# Fitting a nanobody to the KH-like domain of Der

The chemical problem at this site was to cover exposed hydrophobic side chains while accommodating the acids, amides and lysine among them, which are costly to strip of water. The target was the KH-like domain of the GTPase Der from Lactobacillus helveticus.

Target sequence: QRIQSSVLNDLLLEASKLVPTPMIKGKRLRVYYMTQVSTNPPTFVVFVNDPELMHFSYERFLINQLRQNFDFAGTPIKILPRKRK

Starting nanobody: EVQLLESGGGEVQPGGSLRLSCAASGFNVREGYMSWYRQAPGKQREWVSTILSDGDTYYAESVKGRFTISRDNAKNTLYLQMSSLRAEDTAVYYCAKFDRRLKITRRFRRSKVYWGQGTLVTVKP

Here is the predicted structure of the unmutated complex.
């Protein structure tokens, strides 16, 4: 299953309303956009200001949101944070 | 019509405990995406905790380990159990319900947040 980036970015916007992005030592994770780069397994690149700010709990939250909104139940999902230039 | 009614606020000594309740009507708390927020005087409203429809919970770093969000589906009520309270926890606490569409293969047409009226928690200095 391949999901369009526009749909993924609507998910990111709505997800951030449910659980704000983490703040570590005064620096907040900014998530700019997400795109799917592979389908087997489903793999998503998330462009951020600083990949080290992607706390495990927020990554888990994003995976759960992907599973709840798309048909990925029981499927391993990869999230790859990348620094946006 | 969605309604949210908070209760359980009051004065408490540092280190004390309180349980806040948010009685919901117009939807089932089991199916909702629900959160607690708080607003101290002169500050912006701050996220505290979220519970998802599948029961997963998330917390702001400032309250992690001290606060527990939960719900009682039979009573249609959301809870916030607060312990080890500190002066900086003094705020009006609001519950919130997010109106979210199940299928987001396109754009959300109307993304709406419903708020309660709030309940005041005062932790004495």
């Amino acid at each position: 299953q391949r999901i369009q980036s526009s749909v993924l970015n609507d998910l990111l916007l709505e997800a951030s309303k449910l659980v704000p992005t983490p703040m570590i030592k005064g620096k907040r994770l900014r998530v700019y956009y997400m795109t799917q780069v592979s389908t087997n397994p489903p793999t998503f690149v998330v462009f951020v200001n600083d990949p080290e700010l992607m706390h495990f709990s927020y990554e888990r939250f994003l995976i759960n949101q992907l599973r709840q909104n798309f048909d990925f139940a029981g499927t391993p999902i990869k999230i790859l944070p990348r620094k946006r230039k | 019509e969605v309604q949210l009614l908070e209760s359980g606020g009051g004065e408490v000594q540092p280190g004390g405990s309180l349980r806040l309740s948010c009685a919901a009507s117009g939807f089932n708390v089991r199916e909702g995406y629900m959160s607690w927020y708080r607003q101290a005087p002169g500050k912006q409203r701050e996220w505290v905790s979220t519970i998802l429809s599948d029961g997963d919970t998330y917390y702001a770093e400032s309250v992690k380990g001290r606060f527990t969000i939960s719900r009682d589906n039979a009573k249609n009520t959301l809870y916030l159990q607060m312990s080890s309270l500190r002066a900086e926890d003094t705020a009006v606490y609001y519950c919130a319900k997010f109106d979210r569409r199940l299928k987001i293969t396109r754009r959300f047409r109307r993304s709406k947040v419903y708020w309660g009226q709030g309940t005041l928690v005062t932790v004495k200095p």

All structures and binding effects here were computed, not measured. Numbering is sequential along each chain, not by an antibody scheme.

Initially, the binder's framework, CDR1 and CDR2 gathered around target L18, V19, P20 and F61, while CDR3 reached target D10 and E14. Each design was built from and compared with the working design, meaning the best so far.

## I104P/R106N/F108V

In CDR3, I104 rested on target N69 and F70, F108 on target E14, and R106 had no steady partner. Predicted binding was about unchanged, so the starting nanobody stayed. V108 met target D10 and E14, perhaps offsetting the packing lost with P104; N106 only grazed target V7.

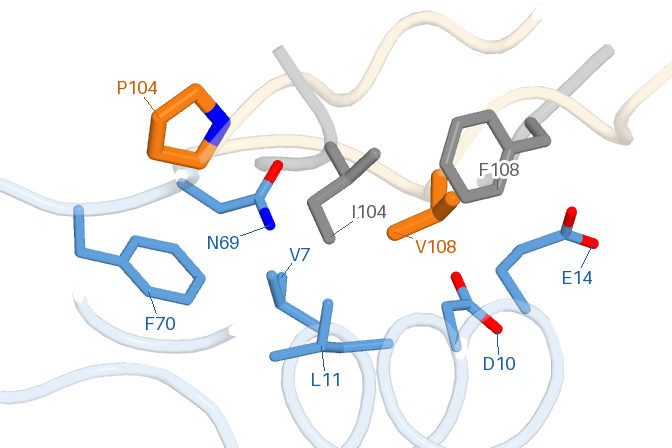
F108V and I104P near target D10, E14, N69 and F70, with old side chains gray, new ones orange and target residues blue. The close-ups each come from a single predicted structure, whose polar contacts are dashed; some don't hold up in repeat predictions, and the text doesn't count them.

## K103R/F108I

Binder K103 lacked a steady contact, while F108 lay against target E14. Computationally, this variant bound comparably to the working design and was not kept. R103 brushed target F70 and I108 packed on target D10, apparently an even trade.

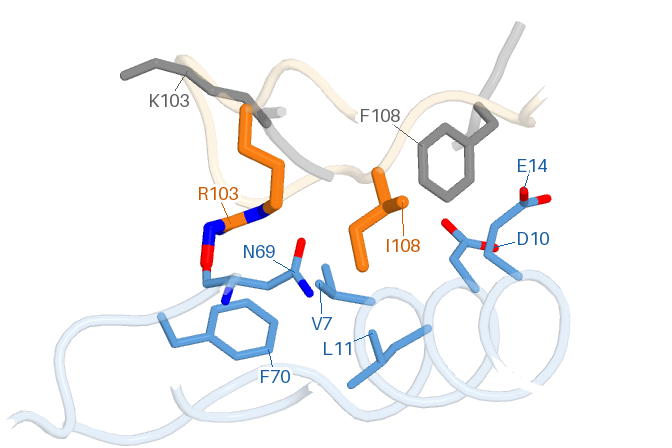
F108I and K103R near target D10, E14 and F70, with the old binder overlaid on the new pose.

## D56I/R107L/S111T

Binder D56 and R107 formed salt bridges with target R60 and D10, respectively, and S111 hydrogen-bonded to target E14 and K17. The variant was predicted to be about as good a binder and was set aside. T111 still bonded to E14, but both bridges vanished, suggesting they contributed little at this stage.

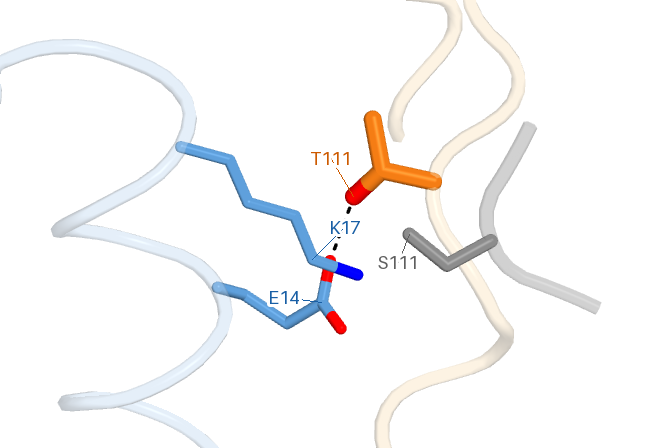
S111T beside target E14 and K17.

## L52F/D54Y

In CDR2, L52 sat against target F61 and D54 hydrogen-bonded to target Q68. L52F/D54Y greatly weakened predicted binding. No reliable pose emerged, so crowding by the two rings was only a plausible explanation.

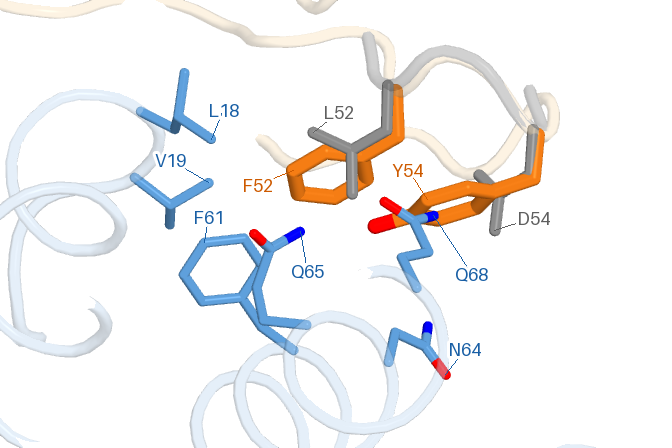
L52F/D54Y superimposed on the earlier pose, near target L18, F61 and Q68.

## Y33D/R101F

Y33 in CDR1 touched target L18 and hydrogen-bonded to Q68; R101 in CDR3 skimmed target N69. Carrying Y33D/R101F, the binder was expected to attach more firmly, and it became the working design. D33 kept the L18 contact and binder R100 picked up Q68, but F101 found no steady partner. These contacts did not clearly explain the gain.

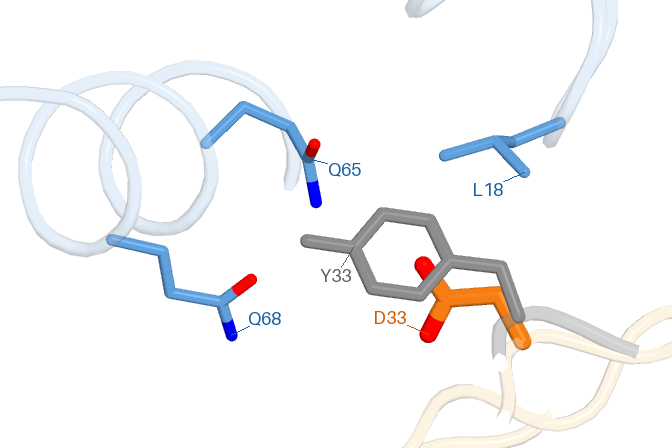
Y33D beside target L18, Q65 and Q68.

## Y58K/R109E/R110G

Binder Y58 in CDR2 covered target V19 and F61; in CDR3, R109 grazed target E14 and R110 lay near target K17. Predicted binding deteriorated sharply, and the variant could not be placed with confidence. Putting a charge on that hydrophobic patch may have hurt, as may the CDR3 replacements.

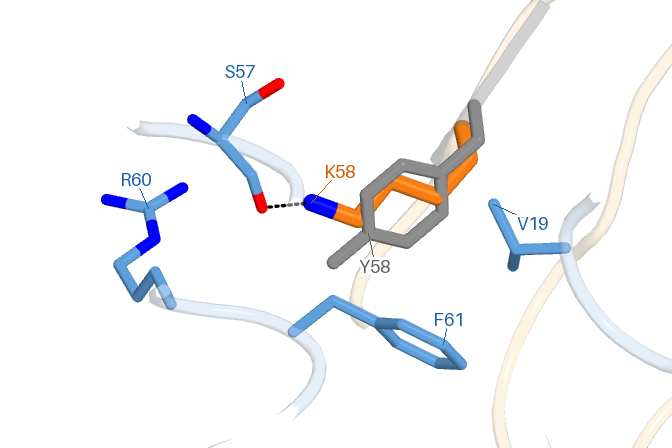
Y58K beside target V19 and F61.

## D54N/R100P/F108I

Binder D54 now only skirted target N64 and Q68. R100 touched target L18 and bonded to Q65 and Q68, while F108 lay across target D10, L11, N69 and F70. Computationally, the variant bound better and was carried forward.

N54 stayed peripheral and P100 had no steady contact, but I108 settled on target V7, D10 and L11, with a backbone hydrogen bond to D10. Binder F101 now reached target L11 and L18, and K103 bonded to the backbone of target N69. Proline, which restricts the backbone, may have reshaped CDR3, though its effect was not isolated.

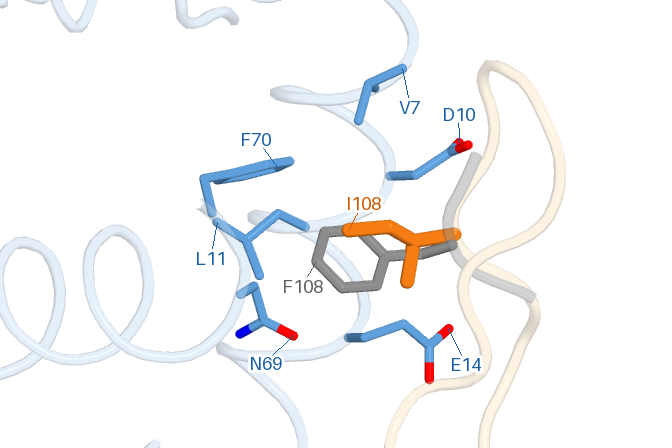
F108I beside target V7, D10 and L11.

## F98W/R106N/R110K

In CDR3, F98 covered target K17 and L18, R106 skimmed target Q4, S6 and V7, and R110 leaned on target E14, close to the positive K17. The variant was predicted to be the stronger binder and became the working design. Contacts were similar, except that K110 avoided the close approach to K17. Less repulsion or tryptophan's broader ring could have helped.

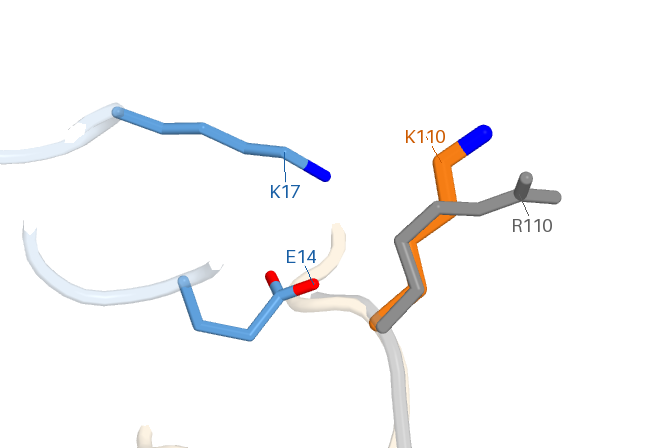
R110K beside target E14 and K17.

## K103Q/N106Y/K110R

Binder K103 bonded to the backbone of target N69, N106 lay loosely by target Q4, and K110 rested on target E14. These replacements weakened modelled binding. Y106 packed against Q4 and R110 kept E14, but Q103 lost the hydrogen bond, a likely cost.

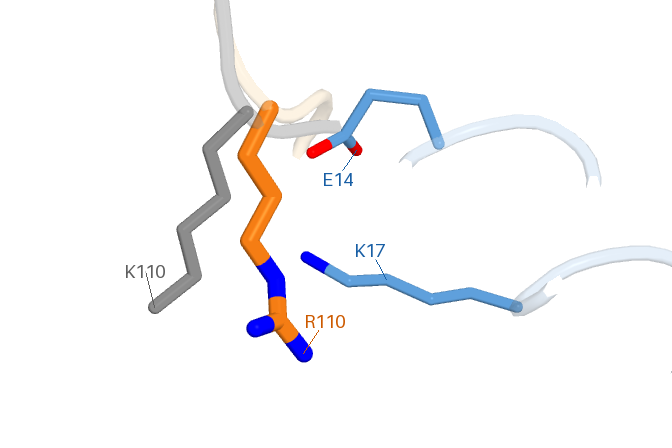
K110R beside target E14 and K17.

## P100R/F101R/K110R

Binder P100 had no steady partner, F101 nestled against target L11, E14 and A15, and K110 also touched E14. Predicted binding fell steeply. R100 bonded to target Q68, and R110 bridged to E14 while approaching target K17. However, R101 disengaged and binder K103 and I108 lost their hydrogen bonds, suggesting that new polar contacts could not make up for a poorly seated loop.

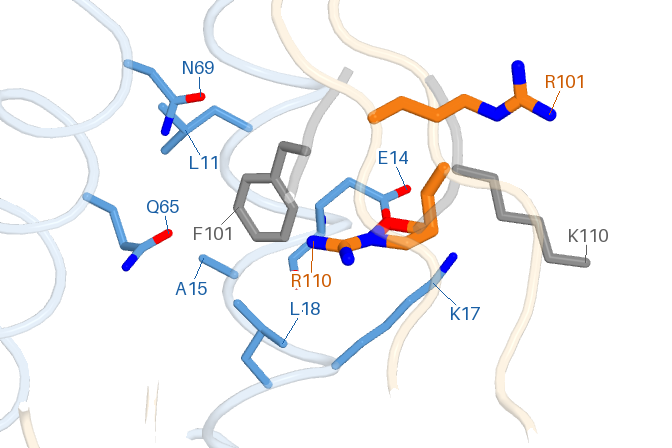
F101R and K110R near target L11, E14, A15 and K17.

## L52W/N54L/S111K

Binder L52 contacted target L18 and F61, N54 brushed target N64, and the S111 backbone bonded to target E14. Computationally, this variant bound far less well. W52 reached target V19, F61 and N64, and K111 reached L18, but binder D33 and T50 lost their hold on L18. As with phenylalanine earlier, extra bulk at 52 may have disturbed the fit.

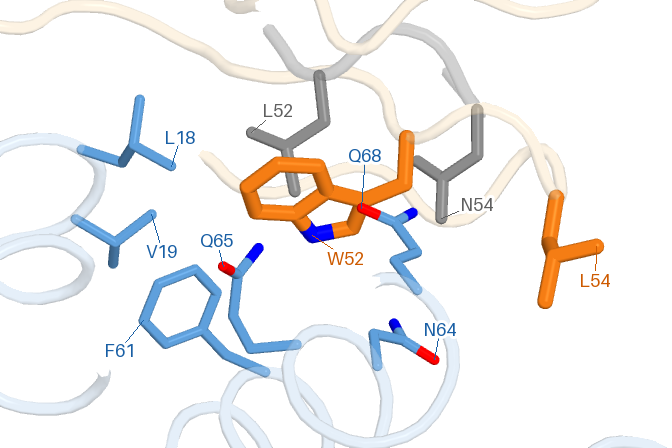
L52W and N54L near target L18, V19, F61 and N64.

## S35A/F101M/R107H

S35 in CDR1 grazed target L18, F101 covered target L11, E14 and A15, and R107 paired with target D10. The variant was predicted to be the weaker binder. M101 missed A15 and H107 lost the salt bridge; either could have mattered.

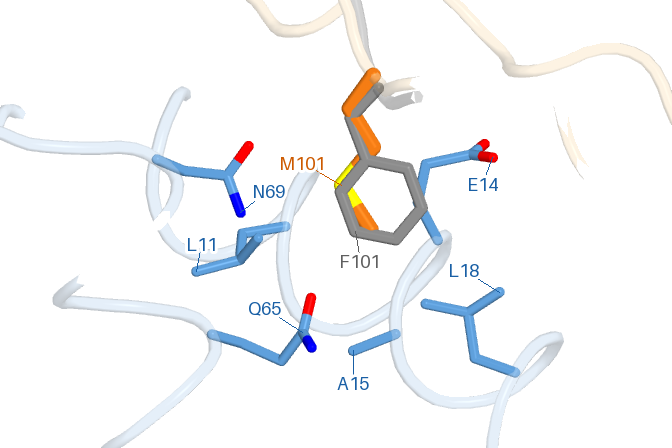
F101M beside target L11, E14 and A15.

## D56H/F101N/N106M

Binder D56 and N106 made only glancing contacts, whereas F101 occupied the patch around target L11. These replacements greatly weakened computed binding. H56 gained a hydrogen bond to target N64, but small, polar N101 scarcely reached the surface, and binder T50 and L52 stopped packing against target L18. Lost hydrophobic burial probably outweighed the new bonding.

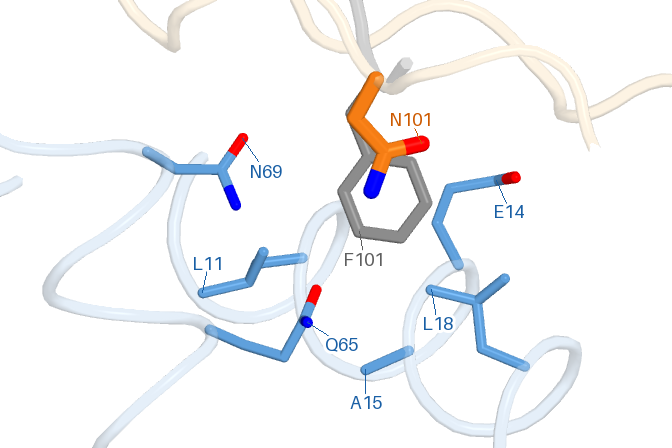
F101N beside target L11, E14, A15 and L18.

## S53I/F101D/I108T

S53 in CDR2 had no steady partner, while F101 and I108 together covered the target helix from V7 to A15. With these replacements, the binder was expected to attach far less firmly. None of the new residues held a contact. Two hydrophobic anchors had turned polar, and target E14 may also have repelled D101.

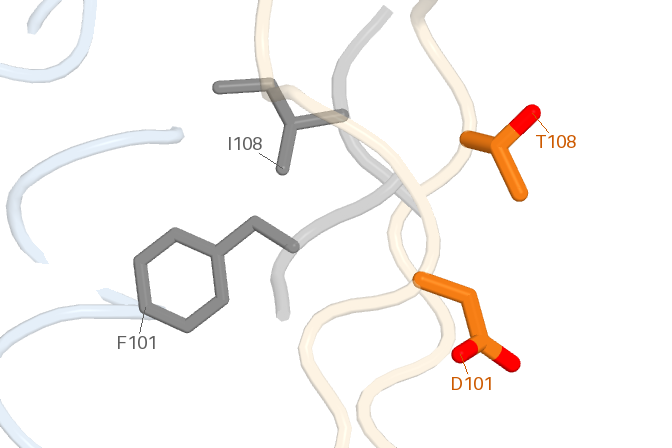
I108T and F101D, with the old binder overlaid on the new pose.

## D33I/Y58M/R107M

Binder D33 touched target L18, Y58 covered target V19 and F61, and R107 bridged to target D10. Predicted binding deteriorated greatly. I33 and M58 kept those partners, and M58 added target S57 and the target's own Y58. The loss of the salt bridge, and of L18 packing by binder T50 and L52, plausibly counted for more.

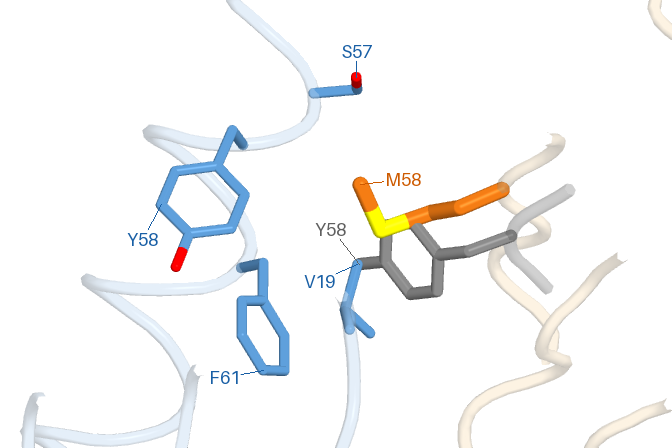
Binder Y58M beside target V19, S57, Y58 and F61.

## D33M/Y58F/W98F

Binder D33 and W98 both met target L18, and Y58 lay on target V19 and F61. Computationally, the variant bound less well than the working design. All three positions kept their packing partners, so the contacts left the decline unexplained.

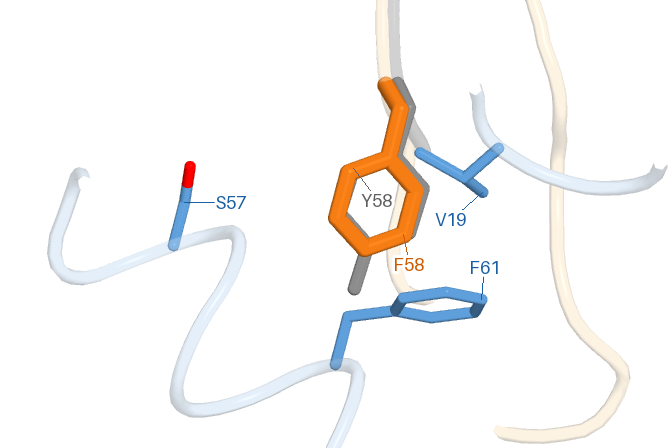
Binder Y58F beside target V19, S57 and F61.

## S53H/R109H/S111H

Binder S53 was unengaged, R109 skimmed target E14, and S111 bonded to E14 through its backbone. The histidine variant was predicted to be the weaker binder. H53 only brushed target Q68 and the others held no contact, so losing the E14 bond was the likeliest cause.

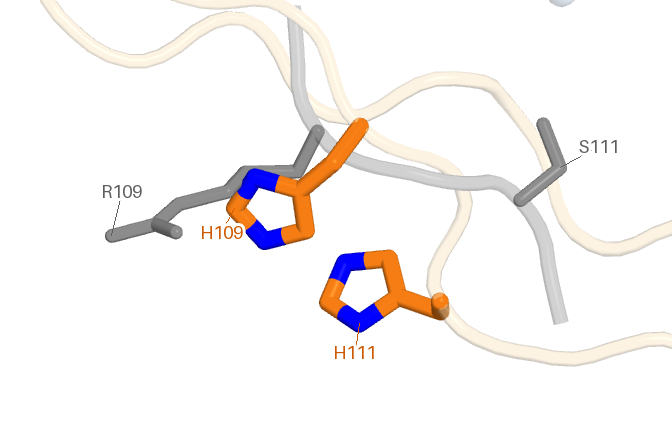
S111H and R109H, with the old binder overlaid on the new pose.

## D33S/R107K

Binder D33 rested on target L18 and R107 paired with target D10. D33S/R107K weakened predicted binding. S33 kept L18, but K107 made no salt bridge and binder I108 stopped packing against D10. Positive charge alone apparently could not match arginine's reach and geometry.

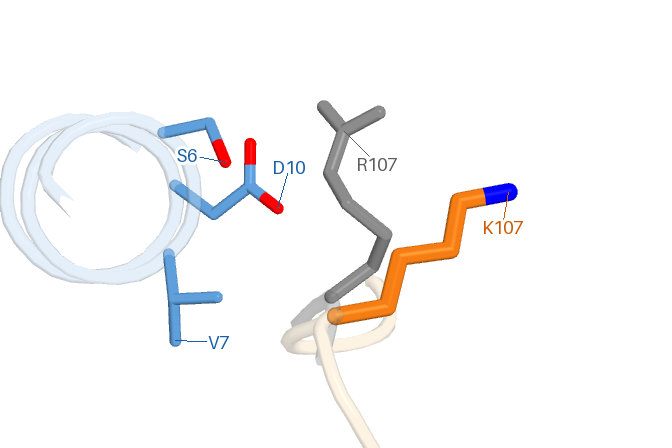
R107K beside target S6, V7 and D10.

## The resulting nanobody and the target's preferences

The best design carried Y33D/D54N/F98W/R100P/R101F/R106N/F108I/R110K. It was predicted to bind far better than the start, with moderate confidence in the modelled interface.

Final sequence: EVQLLESGGGEVQPGGSLRLSCAASGFNVREGDMSWYRQAPGKQREWVSTILSNGDTYYAESVKGRFTISRDNAKNTLYLQMSSLRAEDTAVYYCAKWDPFLKITNRIRKSKVYWGQGTLVTVKP

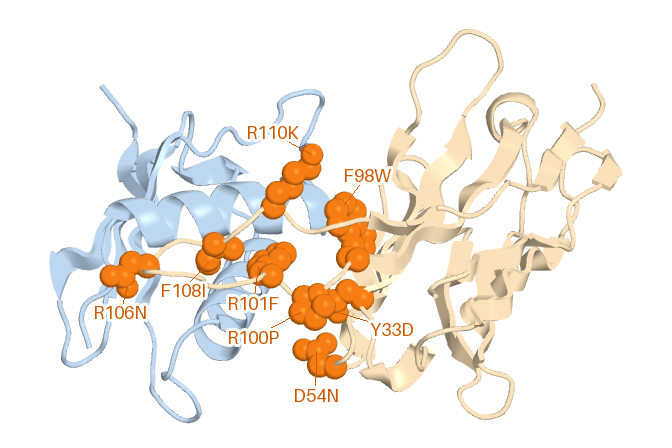
The final complex, with the target pale blue, the binder pale orange and side chains changed from the start as orange spheres.

The predictions favored hydrophobic cover for target V7, L11 and A15, supplied by binder F101 and I108 in a loop containing P100. Around target L18, V19, P20 and F61, they favored a modestly sized L52 among the binder's aromatic W47, Y58 and W98, along with D33 and backbone bonds from Y37 and T50. Polar support came from binder R107 pairing with target D10, K103 bonding to target N69, and a small S111 and K110 beside target E14.

Because replacements always came in groups, individual preferences remained inferences. With that caveat, the predictions argued against polar residues at binder 101 and 108, large rings at 52, bulky side chains at 111, restoring arginine at 110, and giving up D33, Y58 or R107 in the final interface.